The target is a histone acetyltransferase from Tatumella.

Target sequence: MAVKYQKVDPQMDLFEVYKEHMQPFIQDLFGWDEQFQKQGFSRALRREDFRWVIIDDVKAGIIHRQAENENIKISLLVIFRQFQRRGYGYRLMTSLVDSTGAGKTLTWNCLKNNVPALALYDKIEATERTETDYFYCYTYQNPRLVRNQ

Starting minibinder sequence: STLEELIDEFFGYQDLMDFIKEVFEKYDDKEELSDFSKFYVEKLKKLVEKILKALDKDDDDELEEKKKQLKKFVKRYKFWKEKSSHFSVSDQ

Co-folded model of the target and the binder:
């Protein structure tokens, strides 16, 4: 039990959370440009899709999650620094996989230079990993048939 | 053309050509560009203008700096295109 989700506060600076998490990796790839990142963030990561991640009754992180009929897409997953190294990332990912229903998929991407996150995701039983120029792209497909198991 | 030759020389030139094509196809259909697409188009236009000005003045240092900026533009655009399945100039 139980990873829980809660709507983020209206005043929360979600871009700053994104920036703190992503900036070191993006700086190493092609350099951080604040305007570029703000424009991409505001377009791609809609506020209504963000939730607090609650583990052990604490707000341990932030997730951006979109439901698209048969697929759940995770576009950002952050465990806050003070809660890292406690297995919360693994518990969150395991919870997302376990909650993926019959005939449905879970997808998420990870920057190729985000070594700690890749180590986490390599422990998860993803069905497939593909890649683009900047990301490894993971898919978990529930093997259970919609009718039967 | 000189602009096409410069674009062909840059890293990820196909992604840039795809972006330009999307913009002009949607603009010719009289679709309104999103604020996000306008940002990228304006940024690209300014960089290309500075490259052409540097060529005209034979300013090799400025030319190399703006070429680097254009390469980063393409990488930054591609990052967001890859991160979002619906990321495009027309929200398609």
């Amino acid at each position: 039990m139980a990873v829980k989700y809660q709507k983020v506060d209206p005043q929360m600076d979600l871009f700053e959370v994104y920036k703190e998490h992503m900036q070191p990796f993006i700086q190493d790839l092609f350099g951080w440009d604040e305007q570029f990142q703000k424009q991409g963030f505001s377009r791609a990561l809609r506020r209504e899709d963000f939730r607090w991640v609650i583990i052990d009754d604490v707000k341990a992180g932030i997730i951006h999650r979109q439901a698209e009929n048969e697929n759940i897409k995770i576009s950002l997953l952050v465990i806050f620094r003070q809660f890292q190294r406690r297995g919360y990332g693994y518990r969150l990912m395991t919870s997302l996989v376990d909650s993926t229903g019959a005939g449905k998929t879970l997808t998420w991407n990870c920057l190729k230079n985000n070594v700690p996150a890749l180590a986490l995701y390599d422990k998860i039983e993803a069905t497939e990993r593909t890649e683009t120029d900047y990301f490894y792209c993971y898919t978990y497909q529930n093997p259970r048939l919609v009718r039967n198991q | 053309s000189t602009l096409e030759e410069l674009i062909d020389e840059f890293f990820g030139y196909q992604d840039l050509m795809d972006f330009i094509k999307e913009v002009f196809e949607k603009y010719d259909d009289k679709e309104e560009l999103s604020d996000f697409s306008k940002f990228y188009v304006e940024k690209l236009k300014k960089l290309v203008e500075k490259i052409l000005k540097a060529l005209d003045k034979d300013d090799d240092d400025e030319l190399e700096e703006k070429k680097k900026q254009l390469k980063k533009f393409v990488k930054r655009y591609k990052f967001w295109k890859e991160k979002s399945s619906h990321f495009s100039v027309s929200d398609q």

Every structure and every effect on binding described here is computed, not measured.

We begin with K78H in helix 4 of the binder, where Lys78 forms a salt bridge with the target's Asp133 and rests against Tyr134. With K78H, the binder is predicted to hold the target less firmly than the starting design does. His78 finds no lasting contact, the binder shifts, and its Glu82 loses hydrogen bonds to the backbone of that target loop. Histidine probably lacks the reach and charge to stand in for lysine, so we keep Lys78.

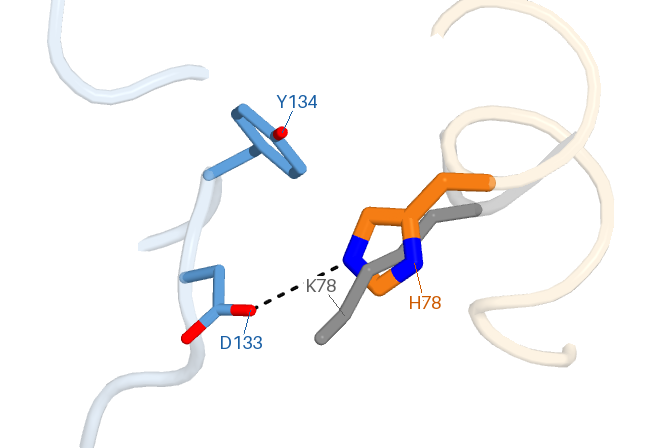
K78H beside Asp133 and Tyr134, with the old side chain in gray, the new one in orange and target residues in blue. Only one of the repeated predictions is pictured each time, with dashes for its possible hydrogen bonds; the description keeps to bonds found in a majority of the models.

The next round tries Y40K in helix 3, where the binder's Tyr40 lies against the target's Phe36. Relative to the best design so far, Y40K makes the predicted interaction far weaker and is dropped. The variant cannot be placed reliably on the target, so its contacts are unknown. A flexible, charged chain is plausibly a poor partner for an aromatic ring.

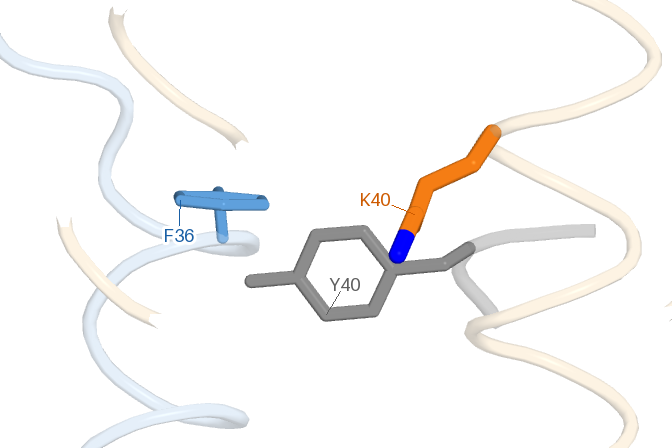
Y40K beside the target's Phe36.

Glu82, in binder helix 4, hydrogen-bonds to the target's Thr132 and the backbone of Asp133 and Tyr134. It also touches Phe135 and sits near the like charge of Asp133. Here we model E82D, and it appears to impair binding. Asp82 keeps the Thr132 bond and Phe135 contact in a shifted pose, but loses the backbone bonds, probably because it is a carbon shorter. Glutamate stays.

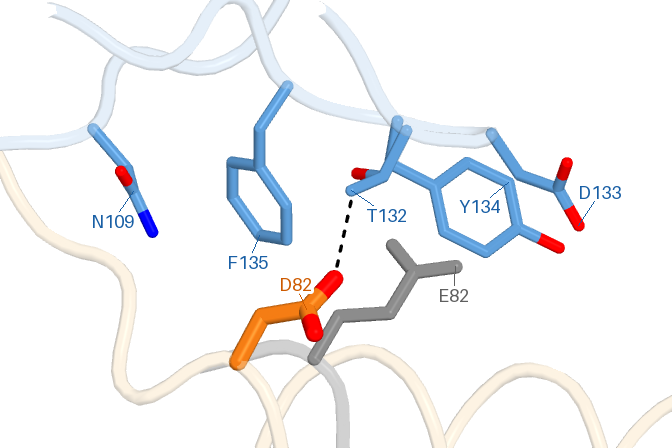
E82D with the target's Asn109 and Thr132 through Phe135.

In helix 3, the binder's Phe39 leans on the target's Gln35, Phe36 and Gln39. If we introduce F39H, we see looser predicted binding. His39 hydrogen-bonds to the target's Gln39 and Arg43, and the binder's His86 to the target's Glu68, but contact with Gln35 and Phe36 is gone. New polar bonds must compete with water and may not repay the loss of the larger, more hydrophobic ring, which we retain.

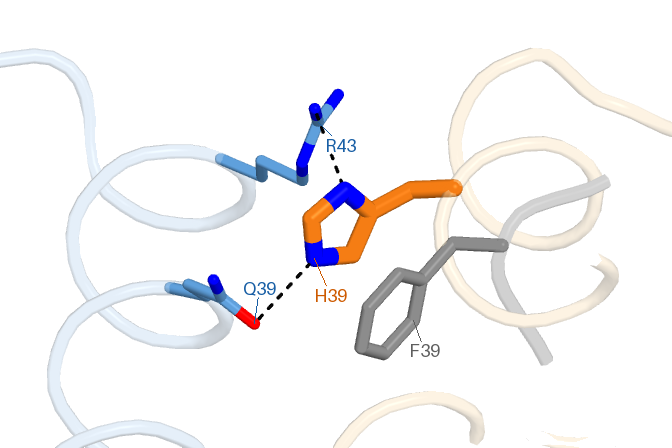
F39H near the target's Gln39 and Arg43, with the old binder laid onto the new pose.

We return to the binder's Glu82, bonded to the target loop from Thr132 to Tyr134. If E82L is introduced, binding is expected to weaken. Leu82 touches the target's Thr132 and Phe135, but its side chain cannot hydrogen-bond, and the pose moves. Those bonds seem worth more than relief from the nearby negative charge of Asp133, so the mutation is set aside.

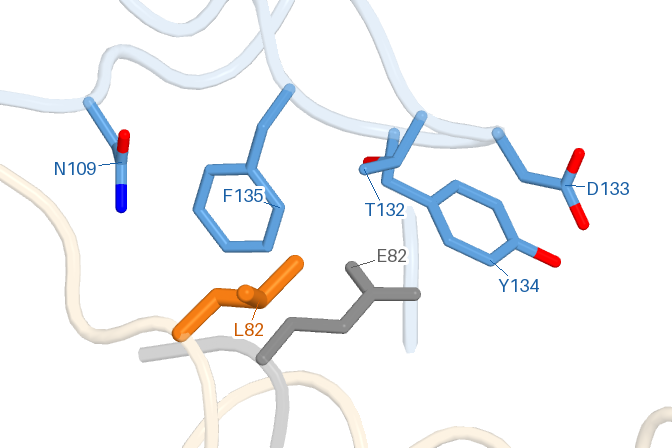
E82L with the target's Asn109 and Thr132 through Phe135.

F39Y adds a hydroxyl to the binder ring that meets the target's Gln35, Phe36 and Gln39. The predicted effect on binding is about neutral. In a shifted pose, Tyr39 lies against the target's Gln39 and Arg43. Histidine had those same partners and fared worse, which suggests that the six-membered ring matters more than its exact neighbors. With no clear gain, we keep phenylalanine.

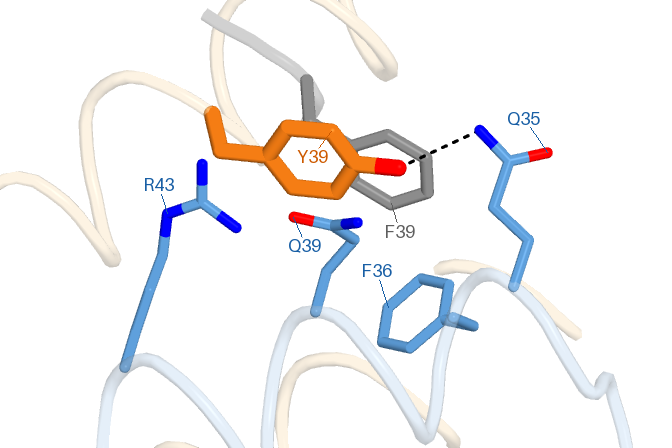
F39Y among the target's Gln35, Phe36, Gln39 and Arg43.

Another round at binder position 39 offers leucine to the target's Gln35, Phe36 and Gln39. With F39L, the modeled binder holds the target less firmly. The pose shifts, and Leu39 reaches Phe36 and Gln39 but not Gln35. Hydrophobic character alone seems insufficient, and a broad, flat ring probably covers this target helix better. We discard F39L.

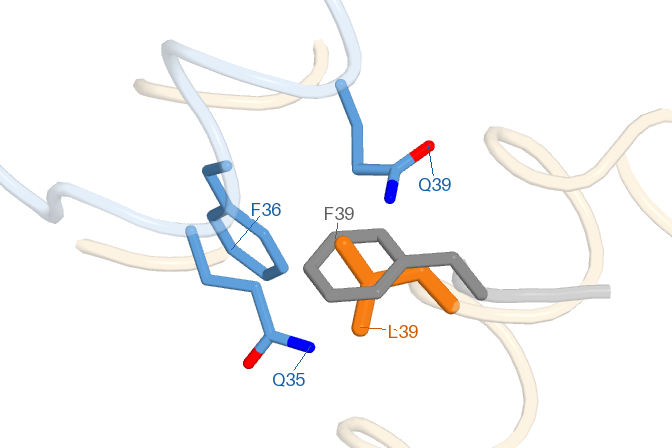
F39L beside the target's Gln35, Phe36 and Gln39.

Ser88 lies in the binder's tail after helix 4, with no stable target contact. Compared with the best design so far, S88L makes the computed interaction weaker. Yet Leu88 touches the target's Met22 and Leu76, and its backbone hydrogen-bonds to that of Leu77 as the pose shifts. These added contacts do not explain the decline, and serine remains.

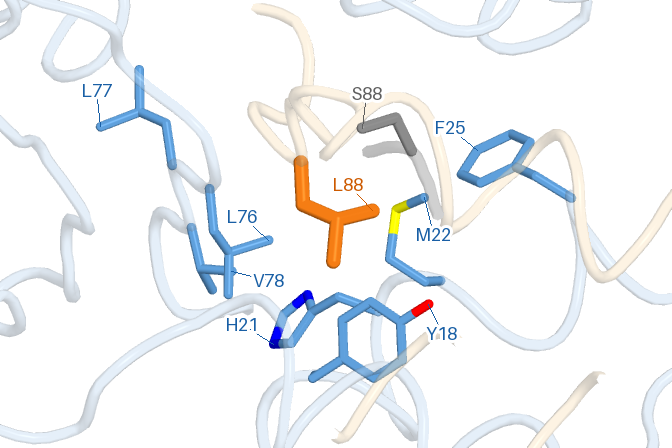
S88L near target residues including Met22, Leu76 and Leu77, with the old binder laid onto the new pose.

Ser85, in the same binder tail, only grazes the target's Lys73. This round models S85W, which appears to impair binding severely and is rejected. No dependable arrangement of the complex emerges. One possibility is that a bulky indole cannot fit where a small serine sits so close to the target.

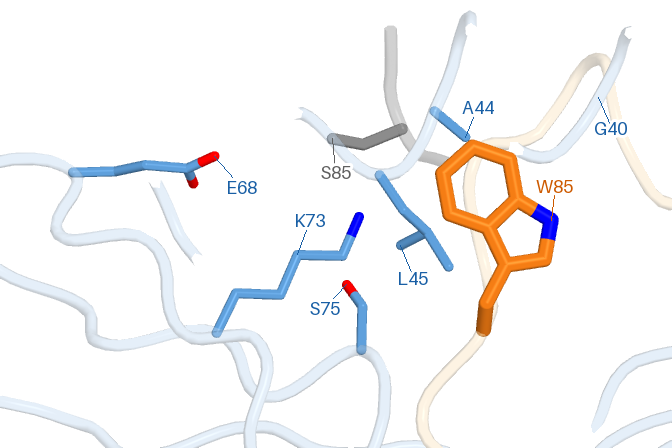
S85W laid onto the earlier design's pose, near target residues including Ala44, Glu68 and Lys73.

The binder's Phe73, in helix 4, rests on the target's Phe36. If we introduce F73R, we see much looser predicted binding, so Phe73 stays. The modeled placement is too uncertain to show new contacts. The likely problem is a charge, which needs water or a polar partner, put where a nonpolar contact used to be.

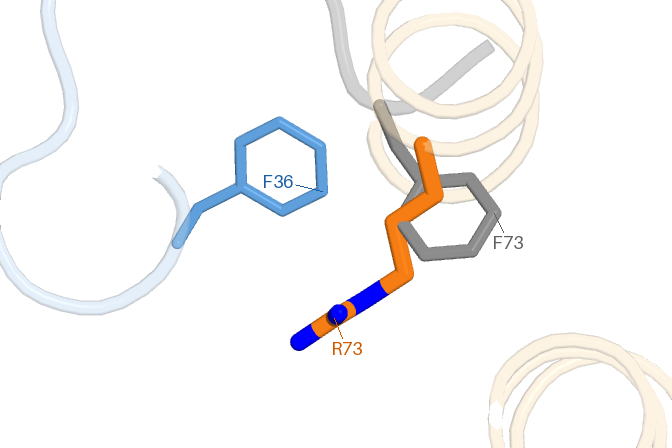
F73R beside the target's Phe36.

F73L puts a branched side chain in place of that same binder ring against the target's Phe36. If it is introduced, binding is expected to stay about the same. Leu73 preserves the contact, suggesting that this position needs hydrophobic bulk but, unlike binder position 39, no ring. The starting sequence remains the best design so far.

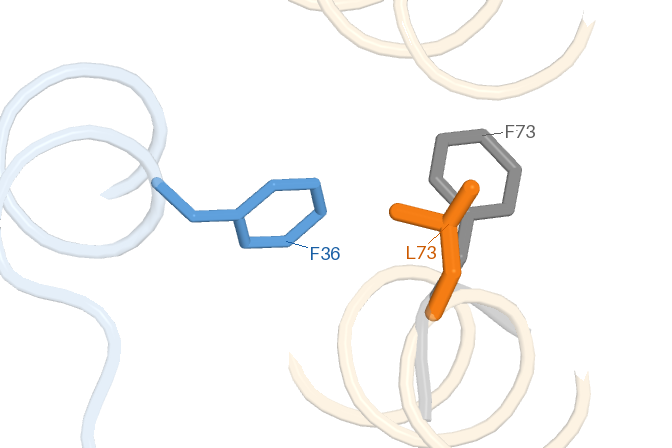
F73L beside the target's Phe36.

The binder has its own Phe36, in helix 3, touching the target's Gln39, Gly40 and Arg43. The predicted effect of F36V on binding is favorable. Val36 sits against the target's Arg43 and Ala44 as the binder resettles. The binder's Tyr40 gains contact with the target's Gly40 and a hydrogen bond to the backbone of target Phe36, while binder Phe79 reaches target Tyr134. A smaller side chain may let the helices nest more closely. We carry F36V forward.

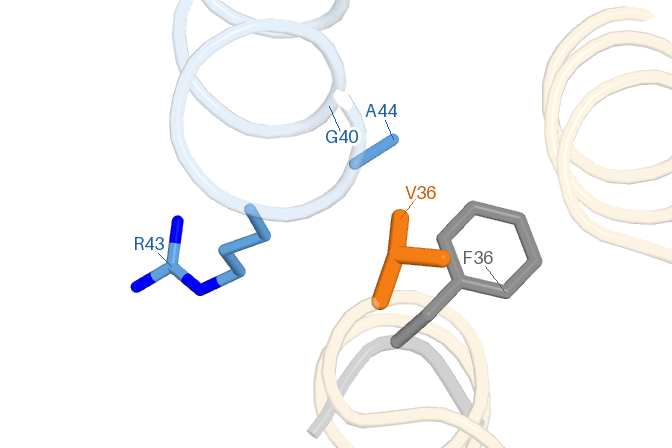
F36V near the target's Gly40, Arg43 and Ala44, with the old binder laid onto the new pose.

On this new background we retry E82D. The binder's Glu82 now touches the target from Thr132 through Phe135, with its hydrogen bonds intact. With E82D, the binder is again predicted to hold the target less firmly. Asp82 retains only Thr132, and new contacts from the binder's tail to the target's Leu77 and Arg85 do not compensate. Glutamate's reach seems to matter in both backgrounds, and we keep it.

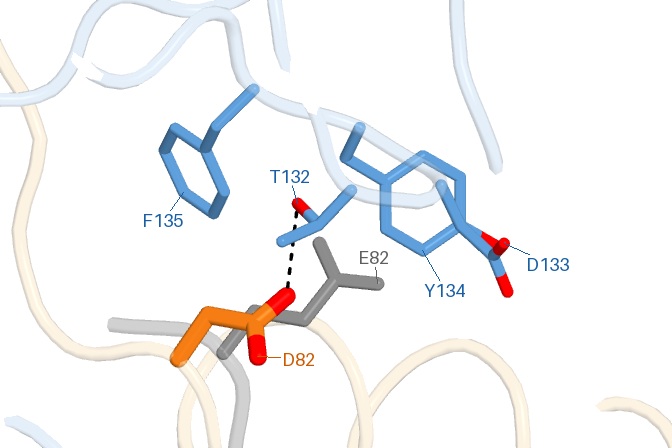
E82D with the target's Thr132, Asp133, Tyr134 and Phe135.

The binder's Tyr40 now lies against the target's Phe36 and Gly40 and hydrogen-bonds to their backbone. Relative to the best design so far, Y40W makes the predicted interaction far weaker. Trp40 touches the same residues in a shifted pose, but without the hydrogen bonds. Taken with Y40K, this suggests that the site needs both tyrosine's ring size and its hydroxyl. Tyr40 is kept.

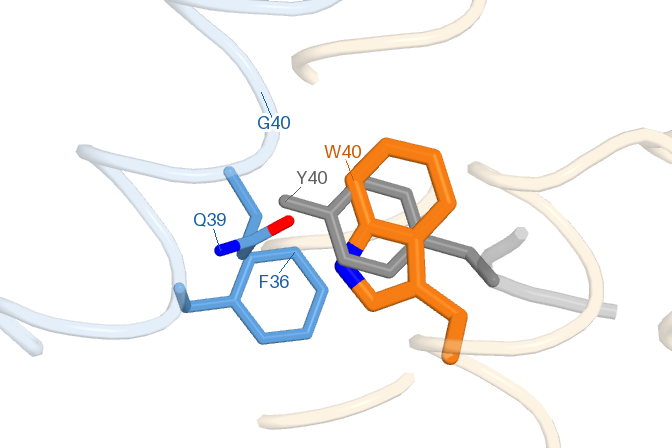
Y40W beside the target's Phe36, Gln39 and Gly40.

Tyr77, in binder helix 4, makes only glancing contact with the target's Phe36. We model Y77H, and it appears to impair binding greatly. His77 is just as marginal a contact, but the pose shifts, separating binder Arg76 from target Phe30 and binder Phe79 from target Tyr134. The residue's own contacts do not explain so large a loss. Tyrosine, which we retain, may help support the binder's shape.

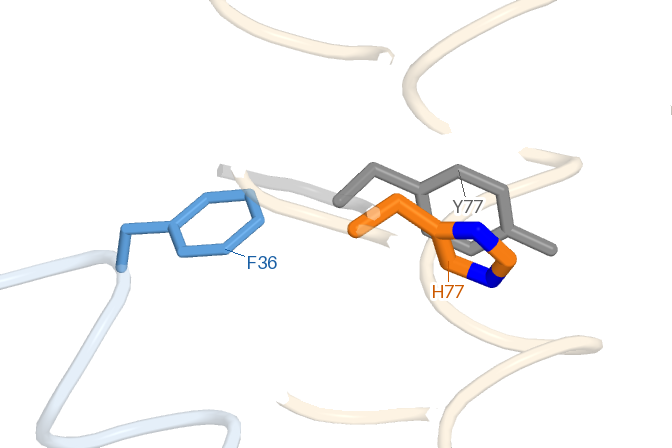
Y77H near the target's Phe36.

The binder's Phe79 extends from helix 4 into a hydrophobic patch formed by the target's Ile26, Phe30, Leu111, Tyr134 and Phe135. If we introduce F79V, we see looser computed binding. Val79 reaches only Ile26 and Phe30, and in the shifted pose the binder's Glu82 loses contact with the target's Asp133. Valine is probably too small to span the patch and is not adopted.

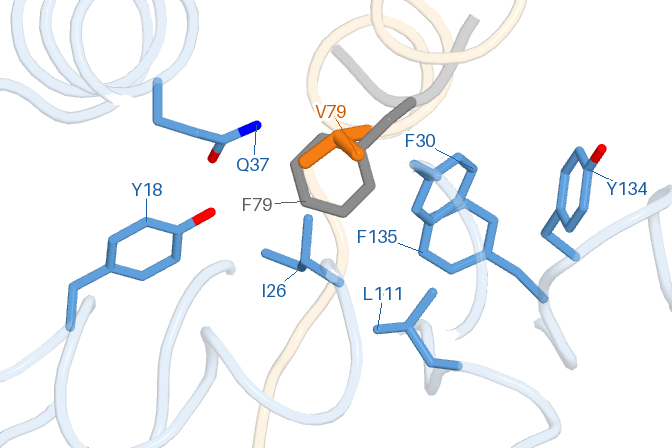
F79V among target residues including Ile26, Phe30, Leu111, Tyr134 and Phe135.

Arg76, also in binder helix 4, forms a salt bridge with the target's Asp33, hydrogen-bonds to the backbone of Gly31 and lies along Phe30 and Phe36. If R76S is introduced, binding is expected to weaken sharply. Ser76 keeps only the Phe36 contact, and the binder's Tyr40 loses much of its hold as the pose moves. Arginine's length and charge seem to steady this whole region, so it stays.

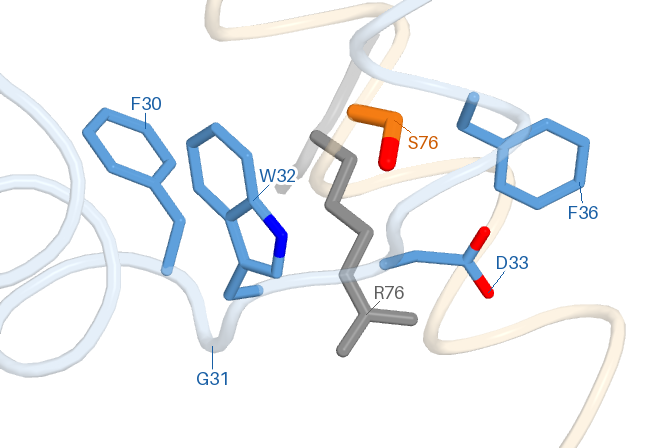
R76S with the target's Phe30, Gly31, Trp32, Asp33 and Phe36.

Val89 sits in the binder's tail without a persistent target partner. The computed effect of V89E on binding is favorable. Glu89 has no persistent partner either. The pose shifts, bringing binder Val36 against target Gly40, while binder Arg76 parts from target Phe30 and Gly31, and binder Lys78 loses its salt bridge to target Asp133. These changes do not account for the gain, though glutamate may suit an exposed tail better than valine. We carry V89E forward.

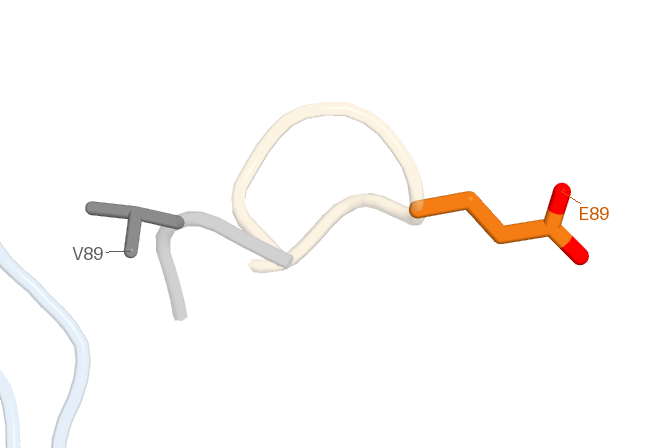
V89E with the old binder laid onto the new pose and no target residue close enough to draw.

The best design overall is F36V+V89E. It is predicted to bind far better than the starting design, and its interface is modeled with confidence.

Final sequence: STLEELIDEFFGYQDLMDFIKEVFEKYDDKEELSDVSKFYVEKLKKLVEKILKALDKDDDDELEEKKKQLKKFVKRYKFWKEKSSHFSESDQ

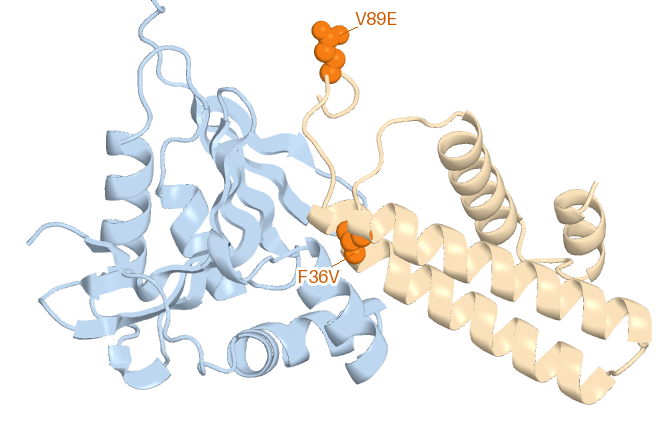
The whole final complex, with the target in pale blue, the binder in pale orange and the side chains of F36V+V89E as orange spheres.

The predictions favor a binder that fits closely around the target helix running through Phe36, Gly40 and Ala44. On binder helix 3, that means a compact valine at position 36, phenylalanine or tyrosine at 39, and tyrosine at 40 to combine packing with hydrogen bonds to the target backbone. On helix 4, they favor a hydrophobic residue at 73, arginine at 76 facing the target's Asp33, tyrosine at 77, and lysine over histidine at 78. Position 79 does better with a large ring spanning the hydrophobic patch, and 82 with a glutamate long enough to bond to the target's Thr132 loop. The binder's Trp80 and Lys83 also sit in the interface, near the target's Tyr18 and Ser75 respectively, but no round tests them.

In the binder's tail, the predictions favor serine at 85 and 88 over the larger hydrophobic residues tried, and glutamate at 89. They disfavor positive charges at 40 and 73, tryptophan at 40, histidine or leucine at 39, and shorter side chains at 76, 79 and 82. They also caution against judging a mutation by its direct contacts alone, since added contacts can accompany weaker predicted binding, and a residue that hardly meets the target can still matter greatly.